Client: A tryptophan on a loop marks the site on my target, an archaeal peptidase S24/S26A/S26B/S26C domain-containing protein.

The target sequence is: MDDHVHVRIRGHSMWPTYTDGQTVTFRLTKDASALTAGSVVLAQHPLKADVKVVKRIRHVEDDGRFFLEGDHPDPLGSEDSHNFGSVKPAAILAVADEDEA

My starting nanobody is: QVQLVETGGGLVQPGGSLRLSCTASGFTISNSVMNWVRQAPGKGLEWLSGILVSGGSTSYADSVKGRFTISRDNAKNTLYLQMNSLQPDDTAVYFCARIRYGRRRRGRPTFDYWGQGTQVTVSS

A model of the two together, with the target as the first chain:
């Protein structure tokens, strides 16, 4: 089963990796436990049921949770793990293509 | 030695225009992701605009989209910010900044060099 979602990027938290208004294809995932630092993910906001975020996994905690952070060097709009803490693998909805050598 | 020098600031009336320049030395500006950032009195830093390497795709903060234009002249190794329809809330020190960007990063890209800034004052 080949499940993809097209995500329209809003805002600048992933600058310069993604730009505002860019459409990025993500692969839906049901089991994110194997993801590692460096992956860009679509994740459910752990405290706001109707909010999803696009962030990069900066590191994996000892308990398997993911610390998420935007790429933008200016921390404007810091809706990431500095605000809501690291997220469980179950919160990861989709993963972007990482062919960015 | 990397250096960024901003010029072109000044006093302008509301509705006016200014063009800021940022001349780089010690690196080739077209090989870096370059940005404009400002700091209003008593406020934190606000990212305004950036321009990617290569083809120069541009991005703008919502607060300035449609009024400001980032560009660069590779022959002069110079970054520009054309600012139109200026309003008092645009009063700030304006900086150009270079991103150190690594695509396989564990850490966030950072602004690794800044200019000294140039003052823009919008007042009647």
């Amino acid at each position: 089963m080949d499940d993809h979602v097209h995500v329209r990027i809003r805002g600048h938290s992933m600058w310069p990796t993604y730009t505002d208004g860019q459409t990025v294809t993500f692969r839906l995932t049901k089991d994110a436990s194997a993801l590692t630092a460096g992956s860009v993910v679509l994740a459910q906001h752990p405290l706001k049921a109707d909010v999803k975020v696009v962030k990069r996994i900066r590191h994996v905690e000892d308990d398997g949770r993911f610390f998420l952070e935007g790429d933008h060097p200016d921390p404007l709009g810091s809706e990431d793990s500095h605000n809501f803490g690291s997220v469980k693998p179950a919160a990861i909805l989709a993963v972007a293509d990482e062919d960015e050598a | 030695q990397v250096q960024l020098v901003e010029t072109g600031g000044g006093l302008v009336q509301p509705g006016g225009s200014l063009r800021l320049s940022c001349t780089a030395s010690g690196f080739t500006i077209s090989n870096s992701v370059m940005n404009w950032v400002r700091q209003a009195p008593g406020k934190g830093l606000e990212w305004l605009s950036g321009i990617l390497v290569s083809g120069g795709s541009t991005s703008y903060a919502d607060s300035v989209k449609g009024r400001f234009t980032i560009s660069r002249d590779n022959a002069k190794n110079t970054l520009y910010l054309q600012m139109n329809s200026l309003q008092p809330d645009d009063t700030a020190v304006y900086f150009c900044a270079r991103i150190r960007y690594g695509r396989r990063r564990r850490g966030r890209p950072t602004f690794d060099y800044w200019g000294q800034g140039t003052q823009v004052t919008v007042s009647s």

How do they meet?

Consultant: Numbering each chain sequentially, with no antibody scheme, that tryptophan is target Trp15. Binder Val33, Asn35, Trp47, Leu52 and Ser59 surround it, while the binder's CDR3 loop reaches target Pro16, Glu69, Asp71 and Pro73. All structures and binding changes here are computed, not measured.

Client: In the binder, CDR1 Asn35 hydrogen-bonds to target Trp15. CDR3 Arg108 forms a salt bridge with target Glu69, touches Asp71 and hydrogen-bonds to the His72 backbone. Does Asn35 to Trp with Arg108 to Lys weaken or strengthen binding?

Consultant: Weakens, by prediction, and no reliable pose emerges. A bulky indole may crowd target Trp15, though this variant cannot separate the substitutions.

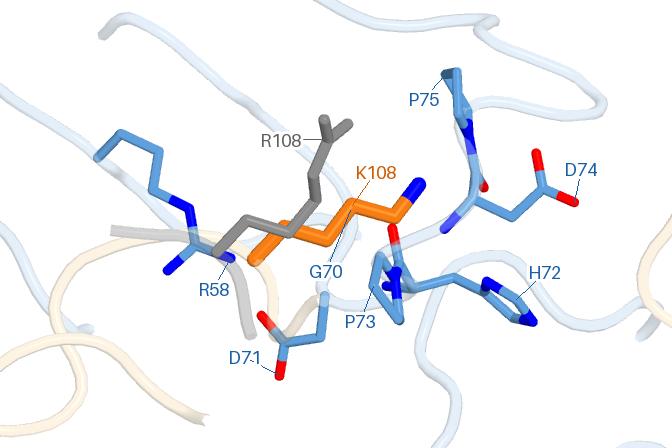
Arg108 to Lys is overlaid on the earlier pose, with the old side chain gray, the new orange, and target residues including Asp71 and His72 blue. Dashes in these pictures mark polar contacts in a single prediction; the text goes by what most predictions agree on, which may be fewer bonds.

Client: CDR3 Phe111 rests against target Pro73. Does Phe111 to Trp, with the salt-bridging Arg108 to Tyr, reduce affinity?

Consultant: Yes, predicted affinity falls sharply. The binder's placement is uncertain, but losing the positive charge near target Glu69 while adding bulky rings could be responsible.

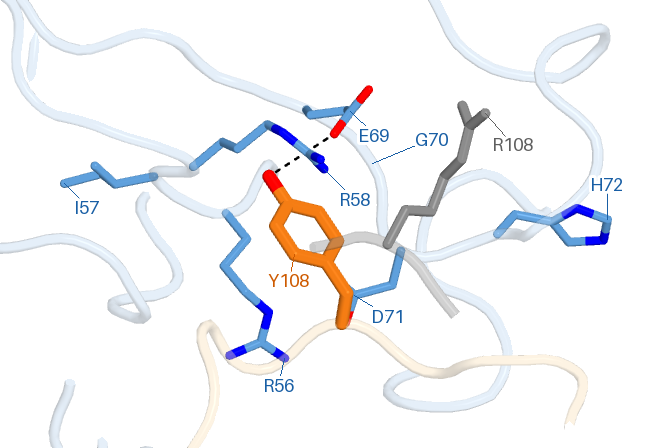
Arg108 to Tyr appears with target Arg58, Glu69 and Asp71.

Client: CDR1 Val33 and CDR2 Leu52 both contact target Trp15 and Pro16. Is binding better after Val33 to Tyr and Leu52 to Tyr, or not?

Consultant: It's predicted to be worse, with no dependable pose. Two aromatic rings may not fit where smaller aliphatic groups sit.

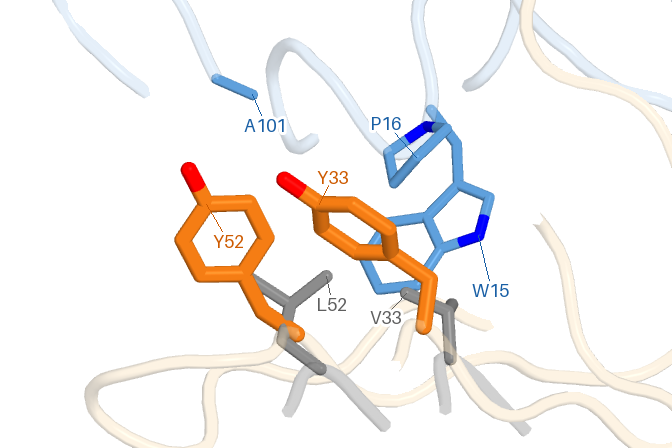
Val33 to Tyr and Leu52 to Tyr appear with target Trp15 and Pro16.

Client: CDR2 Gly50 grazes target Trp15. Does Gly50 to Leu, with Phe111 to Tyr against target Pro73, weaken or strengthen binding?

Consultant: Weakens greatly, as modelled. The geometry is unresolved, but leucine may need room that only glycine leaves.

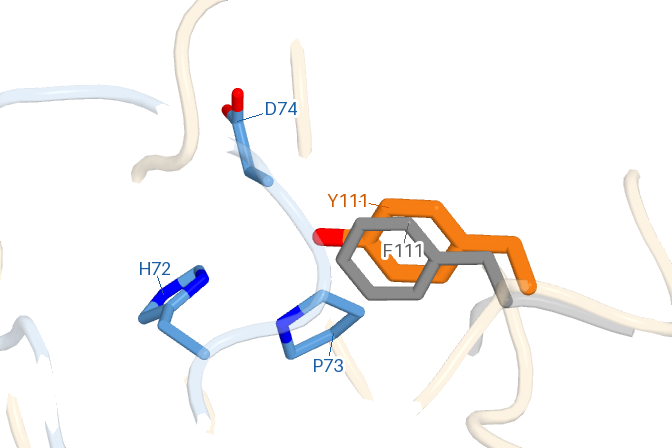
Phe111 to Tyr is overlaid on the earlier pose with target His72, Pro73 and Asp74.

Client: Does the smaller Gly50 to Ala reduce affinity, paired with Arg104 to Trp where CDR3 brushes target Ala101?

Consultant: Yes, computed affinity drops steeply, leaving no trustworthy pose. Even a methyl group may crowd target Trp15, although the new tryptophan could also be responsible.

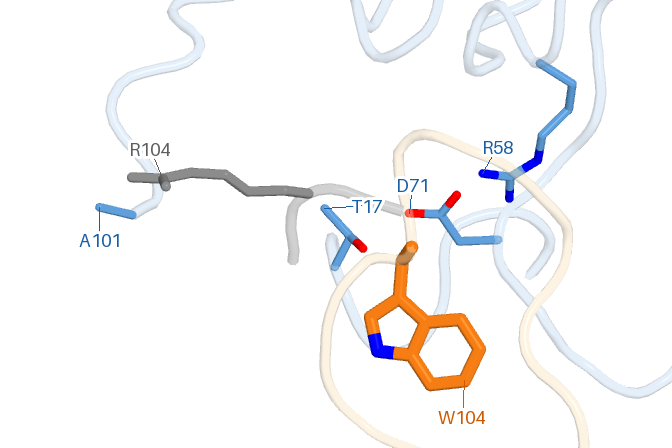
Arg104 to Trp is overlaid on the earlier pose with target Thr17, Arg58 and Ala101.

Client: CDR3 Arg103 lightly contacts target Arg56, Glu100 and Ala101, and binder Arg105 skims target Gly38 and Arg56. Is binding better after Arg103 to Lys and Arg105 to Gly?

Consultant: No, the prediction is worse. With no settled pose, contacts don't explain it; glycine might loosen the loop.

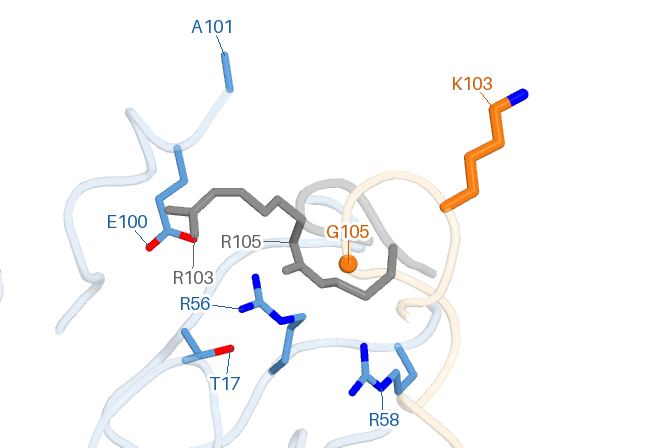
Arg103 to Lys and Arg105 to Gly are overlaid on the earlier pose with target Arg56 and Glu100.

Client: Returning to the contacts with target Glu69 and Pro73, does pairing Arg108 to Lys with Phe111 to Tyr weaken or strengthen binding?

Consultant: Strengthens, by prediction, so both enter the working design. Lys108 keeps the salt bridge and backbone hydrogen bond and adds contact with target Pro73, which Tyr111 also meets. Binder Ile99 loses target Pro16. Preserving the charge and the ring may allow a better fit. Since this pair is tolerated, binder Trp35 and Leu50 become the likelier culprits in the earlier pairings.

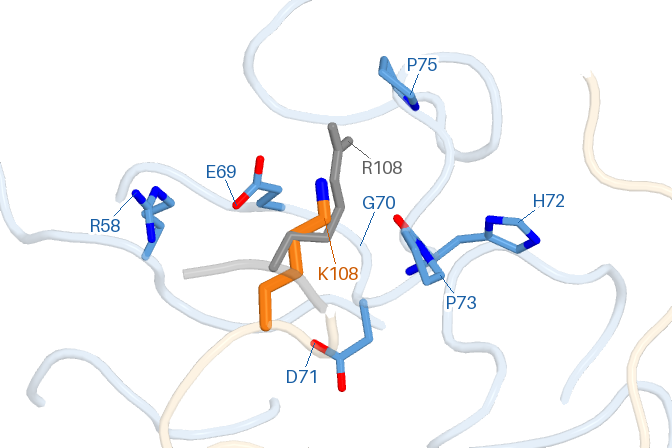
Arg108 to Lys appears with target Glu69, His72 and Pro73.

Client: In CDR3, the Arg105 backbone now hydrogen-bonds to target Arg56, and Arg106 grazes target Gly38 and Arg56. Do Arg105 to Lys and Arg106 to Glu reduce affinity?

Consultant: Yes, expected affinity is far lower, and the pose is uncertain. Reversing a charge may disfavor a loop that approaches target Glu69 and Asp71.

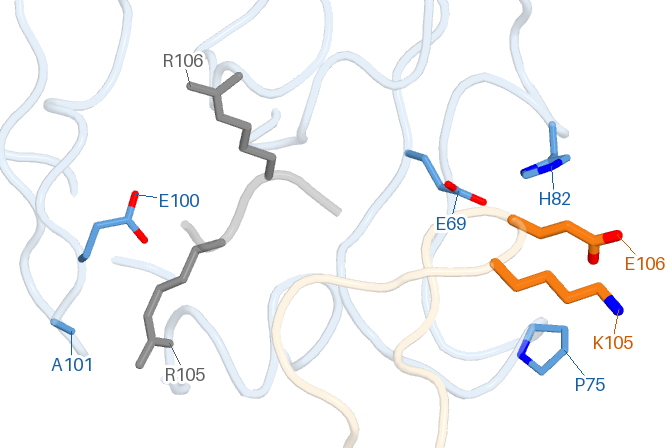
Arg105 to Lys and Arg106 to Glu are overlaid on the earlier pose with target Glu69 and Glu100.

Client: Binder Leu52 lies against target Trp15 and Pro16, and CDR3 Pro109 against target Pro16 and Asp71. Is binding better after Leu52 to Ile and Pro109 to Ile?

Consultant: No, it's modelled as worse. Ile52 loses target Pro16. Ile109 adds target Pro73, but binder Lys108 loses its packing there and on Asp71. The branched side chains may disturb a close fit.

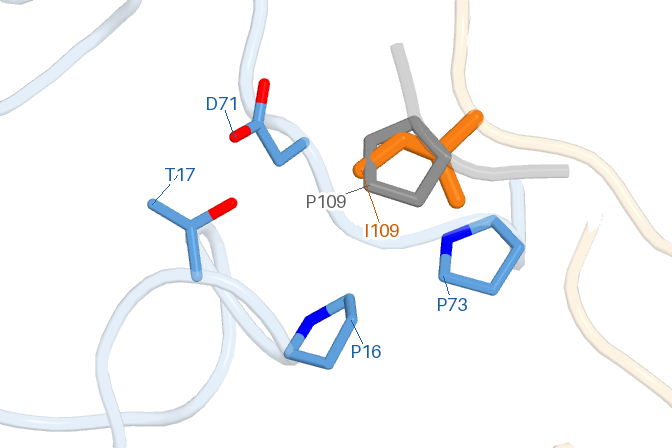
Pro109 to Ile appears with target Pro16, Asp71 and Pro73.

Client: Binder Arg104 only brushes target Glu100. Does Arg104 to Asp, with Pro109 to Arg beside target Pro16 and Asp71, weaken or strengthen binding?

Consultant: Neither; predicted binding is about steady, so the working design stays. Asp104 has no lasting contact, and Arg109 keeps only target Pro16. Binder Arg103 gains a hydrogen bond to target Thr17 and a salt bridge with Asp71, but nears the like-charged Arg56. Binder Trp47 loses its backbone bond to target Asp74, and binder Tyr101 leaves Pro16. Gains and losses plausibly cancel.

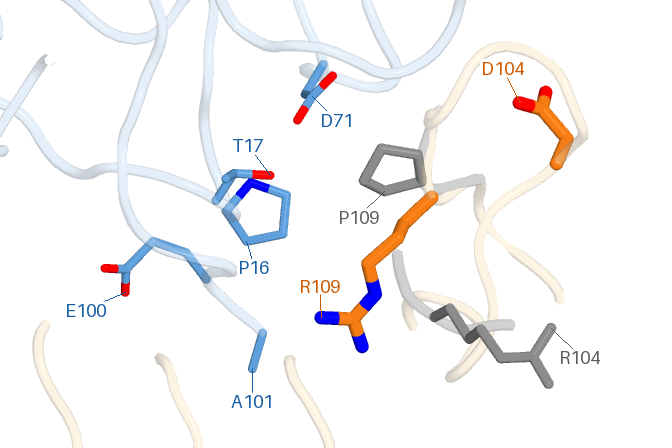
Arg104 to Asp and Pro109 to Arg appear with target Pro16, Asp71 and Glu100.

Client: CDR3 Tyr101 leans on target Pro16. Does Tyr101 to His, with Gly50 to Ala beside target Trp15, reduce affinity?

Consultant: Yes, a large decrease is predicted, without a credible pose. Every variant adding a side chain at binder position 50 fares badly, suggesting crowding, though none isolates it.

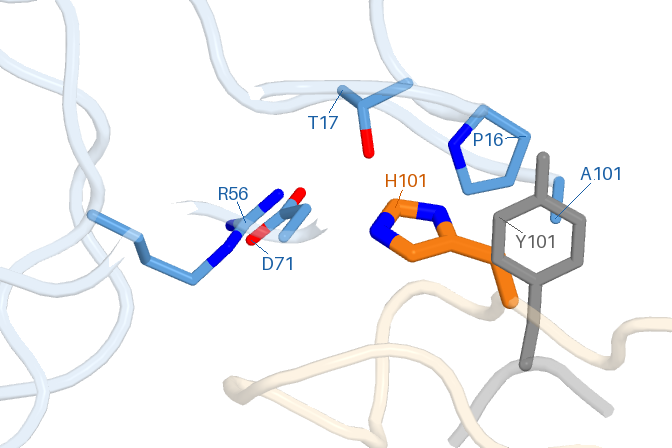
Tyr101 to His appears with target Pro16 and Thr17.

Client: CDR3 Ile99 contacts target Trp15 and Pro73, and binder Tyr111 shares that proline. Is binding better after Ile99 to Ser and Tyr111 to Arg?

Consultant: No, it's computed to be far worse. New contacts can't be assigned, but both substitutions probably strip nonpolar cover from target Pro73.

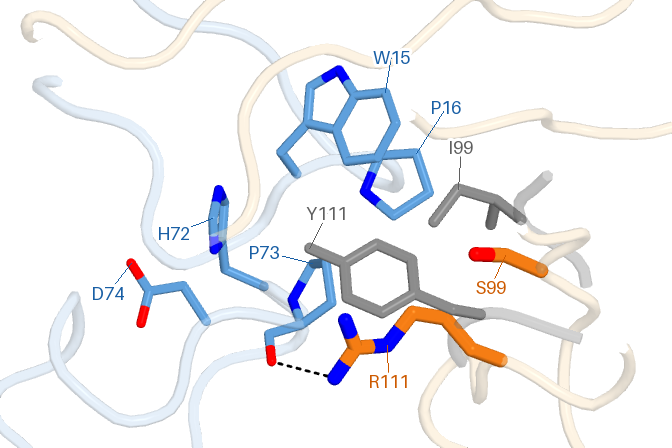
Ile99 to Ser and Tyr111 to Arg appear with target Trp15 and Pro73.

Client: CDR2 Ser57 just reaches target Thr19, and CDR3 Gly107 has no persistent contact. Do Ser57 to Ile and Gly107 to Ala weaken or strengthen binding?

Consultant: They strengthen predicted binding, and both join the working design. Binder Ile57 and Ala107 only graze target Thr19 and Arg58, respectively. Binder Ile99 regains target Pro16 and Tyr101 hydrogen-bonds to target Thr17, while Lys108 loses its salt bridge and its contact with target Asp71, and Pro109 leaves target Pro16. The benefit may be indirect, perhaps from alanine restraining the loop.

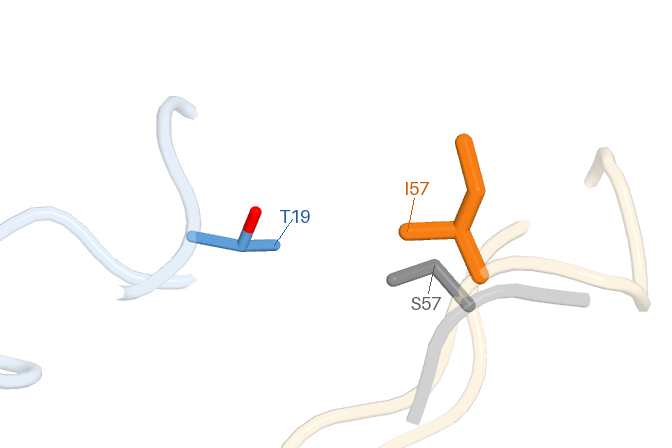
Ser57 to Ile appears with target Thr19.

Client: CDR3 Arg100 makes no regular contact, and Arg104 skims target Gly38. Do Arg100 to Tyr and Arg104 to Gly reduce affinity?

Consultant: Yes, modelled affinity decreases. Neither new residue holds the target. Binder Lys108 recovers its salt bridge, but Tyr101 loses its bonds to target Thr17. Altered loop shape or reduced positive charge could be the cost.

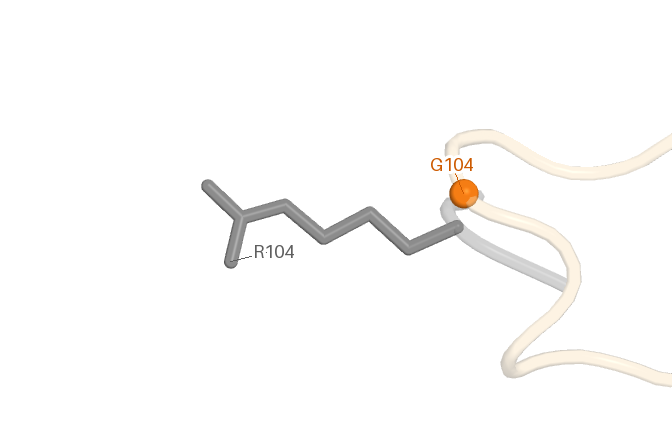
Arg104 to Gly appears with no target residue close enough to draw.

Client: CDR2 Gly55 has no stable contact, and binder Pro109 rests on target Asp71. Is binding better after Gly55 to Glu and Pro109 to Asn?

Consultant: Better, yes, by prediction, and the working design takes both. Asn109 hydrogen-bonds to the target Asp71 backbone and touches Pro73. Binder Arg105 gains a salt bridge with Asp71, and Trp47 reaches target Leu76, though the hydrogen bonds from Trp47 to target Asp74 and Tyr101 to target Thr17 go. The amide, offering a bond proline cannot, seems the likelier contributor because Glu55 stays unengaged, but neither is tried alone.

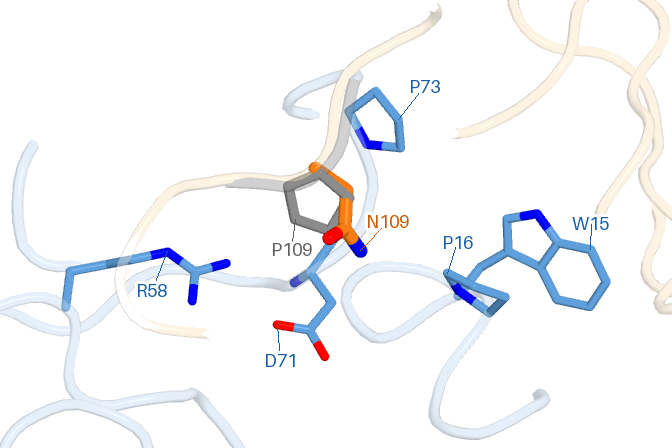
Pro109 to Asn appears with target Asp71 and Pro73.

Client: Does replacing that backbone-binding amide, Asn109 to Tyr, weaken or strengthen binding alongside Arg104 to Phe at the edge of target Gly38?

Consultant: Weakens, and the predicted loss is large. Phe104 finds no lasting partner. Tyr109 contacts target Pro16, Asp71 and Pro73, bonding to Asp71 only backbone to backbone. Binder Trp47 gains target Asp74, but Arg105 loses its salt bridge and Tyr101 leaves target Pro16. The ring may displace its neighbors.

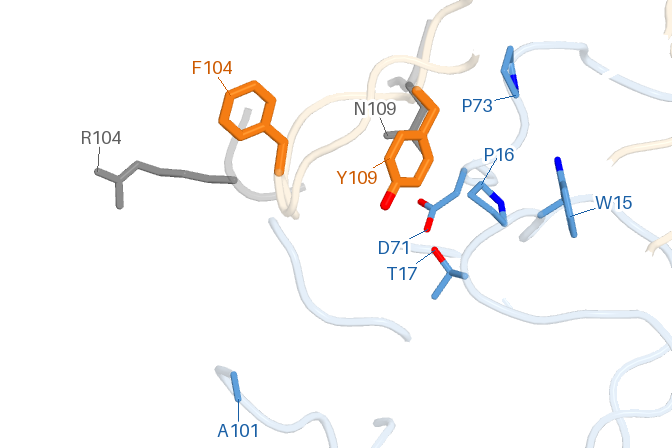
Asn109 to Tyr and Arg104 to Phe appear with target Pro16, Asp71 and Pro73.

Client: Binder Ala107 brushes target Arg58. Does Ala107 to Glu, with Asn109 to Met at target Asp71 and Pro73, reduce affinity?

Consultant: Yes, expected affinity decreases. Glu107 forms no salt bridge with target Arg58, which now bonds to the binder's Arg106 backbone but sits near the like-charged Lys108. Met109 touches target Pro16 and Asp71 without a hydrogen bond, and binder Arg105 loses its salt bridge. Nonpolar contact seems a poor replacement for those polar links.

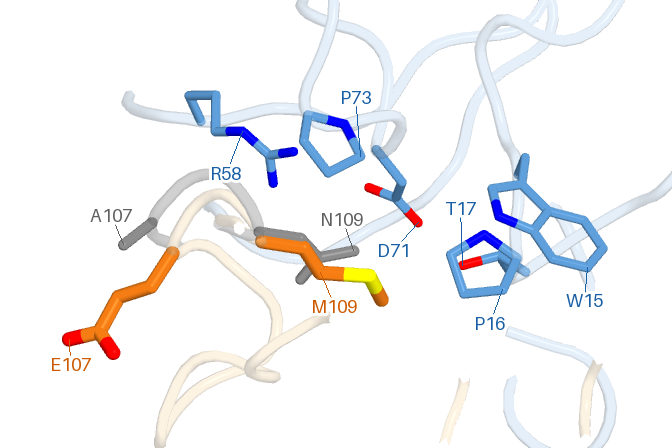
Ala107 to Glu and Asn109 to Met appear with target Pro16, Arg58 and Asp71.

Client: CDR2 Ile51 grazes target Trp15. Binder Lys108 contacts target Glu69 and Pro73 and hydrogen-bonds to the Gly70 and His72 backbone. Is binding better after Ile51 to Pro and Lys108 to Gln?

Consultant: No, it's predicted to be much worse, with no reliable placement. Proline may distort CDR2, and glutamine lacks the charge that suits backbone carbonyls near an acidic residue.

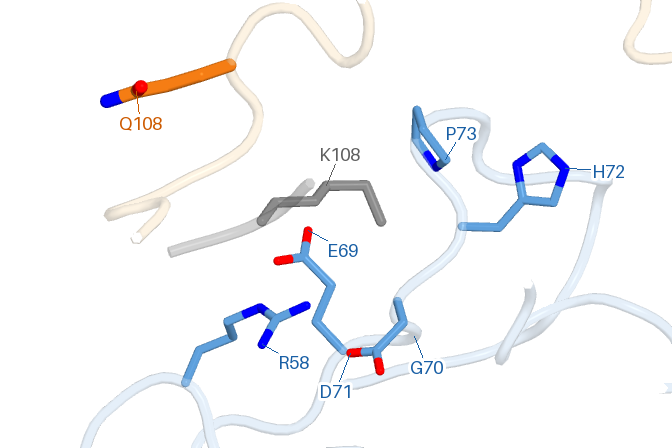
Lys108 to Gln is overlaid on the earlier pose with target Glu69, Gly70 and His72.

Client: Ala107 to Gly and Asn109 to Pro restore starting residues where the binder skims target Arg58 and bonds to Asp71. Do they weaken or strengthen binding?

Consultant: They greatly weaken computed binding. Gly107 still skims Arg58, and Pro109 meets target Pro16 and Asp71 without the hydrogen bond. Binder Lys108 regains Asp71, but Leu52 loses target Pro16 and Arg105 leaves target Arg56. This suggests that Ala107, Asn109 or both matter in the earlier gains.

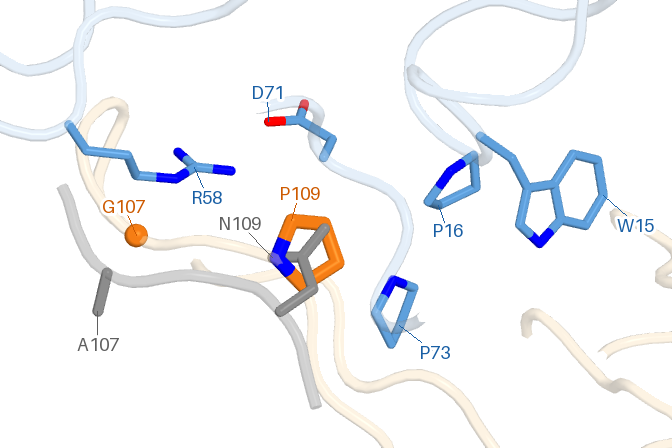
Ala107 to Gly and Asn109 to Pro appear with target Pro16, Arg58 and Asp71.

Client: Which design is best overall?

Consultant: The working design carrying Gly55 to Glu, Ser57 to Ile, Gly107 to Ala, Arg108 to Lys, Pro109 to Asn and Phe111 to Tyr. Its predicted binding is far better than the start's, and its interface is modelled with confidence.

Its sequence is: QVQLVETGGGLVQPGGSLRLSCTASGFTISNSVMNWVRQAPGKGLEWLSGILVSEGITSYADSVKGRFTISRDNAKNTLYLQMNSLQPDDTAVYFCARIRYGRRRRAKNTYDYWGQGTQVTVSS

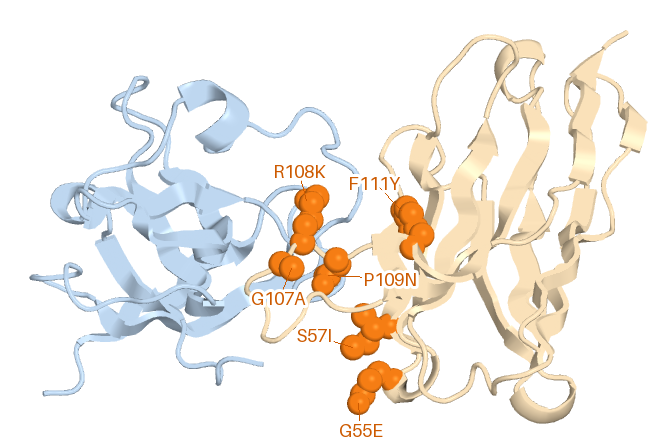
The final complex shows the target pale blue, the binder pale orange, and side chains differing from the start as orange spheres.

Client: What does this target want from a binder?

Consultant: The predictions favor a close fit around target Trp15: aliphatic Val33 and Leu52, which also cover Pro16, aromatic Trp47, a hydrogen bond from Asn35, and glycine at binder position 50. Binder Ser59, Asp62 and the Tyr60 backbone hydrogen-bond to target His12. Binder Ile99, Tyr101 and Tyr111 supply nonpolar surface for target Pro16 and Pro73, with Tyr111 also bonding to target Asp74.

Along the target backbone from Gly70 to His72, they favor the hydrogen-bond donors Lys108 and Asn109, next to Ala107, with binder Arg105 pairing with target Asp71. A salt bridge to target Glu69 appears dispensable.

Because the substitutions come in pairs, individual preferences remain inferences. Still, the predictions argue against extra bulk around target Trp15, stripping the nonpolar cover from Pro73, hydrophobic or aromatic replacements for binder Asn109, and removing positive charge at binder positions 105, 106 and 108.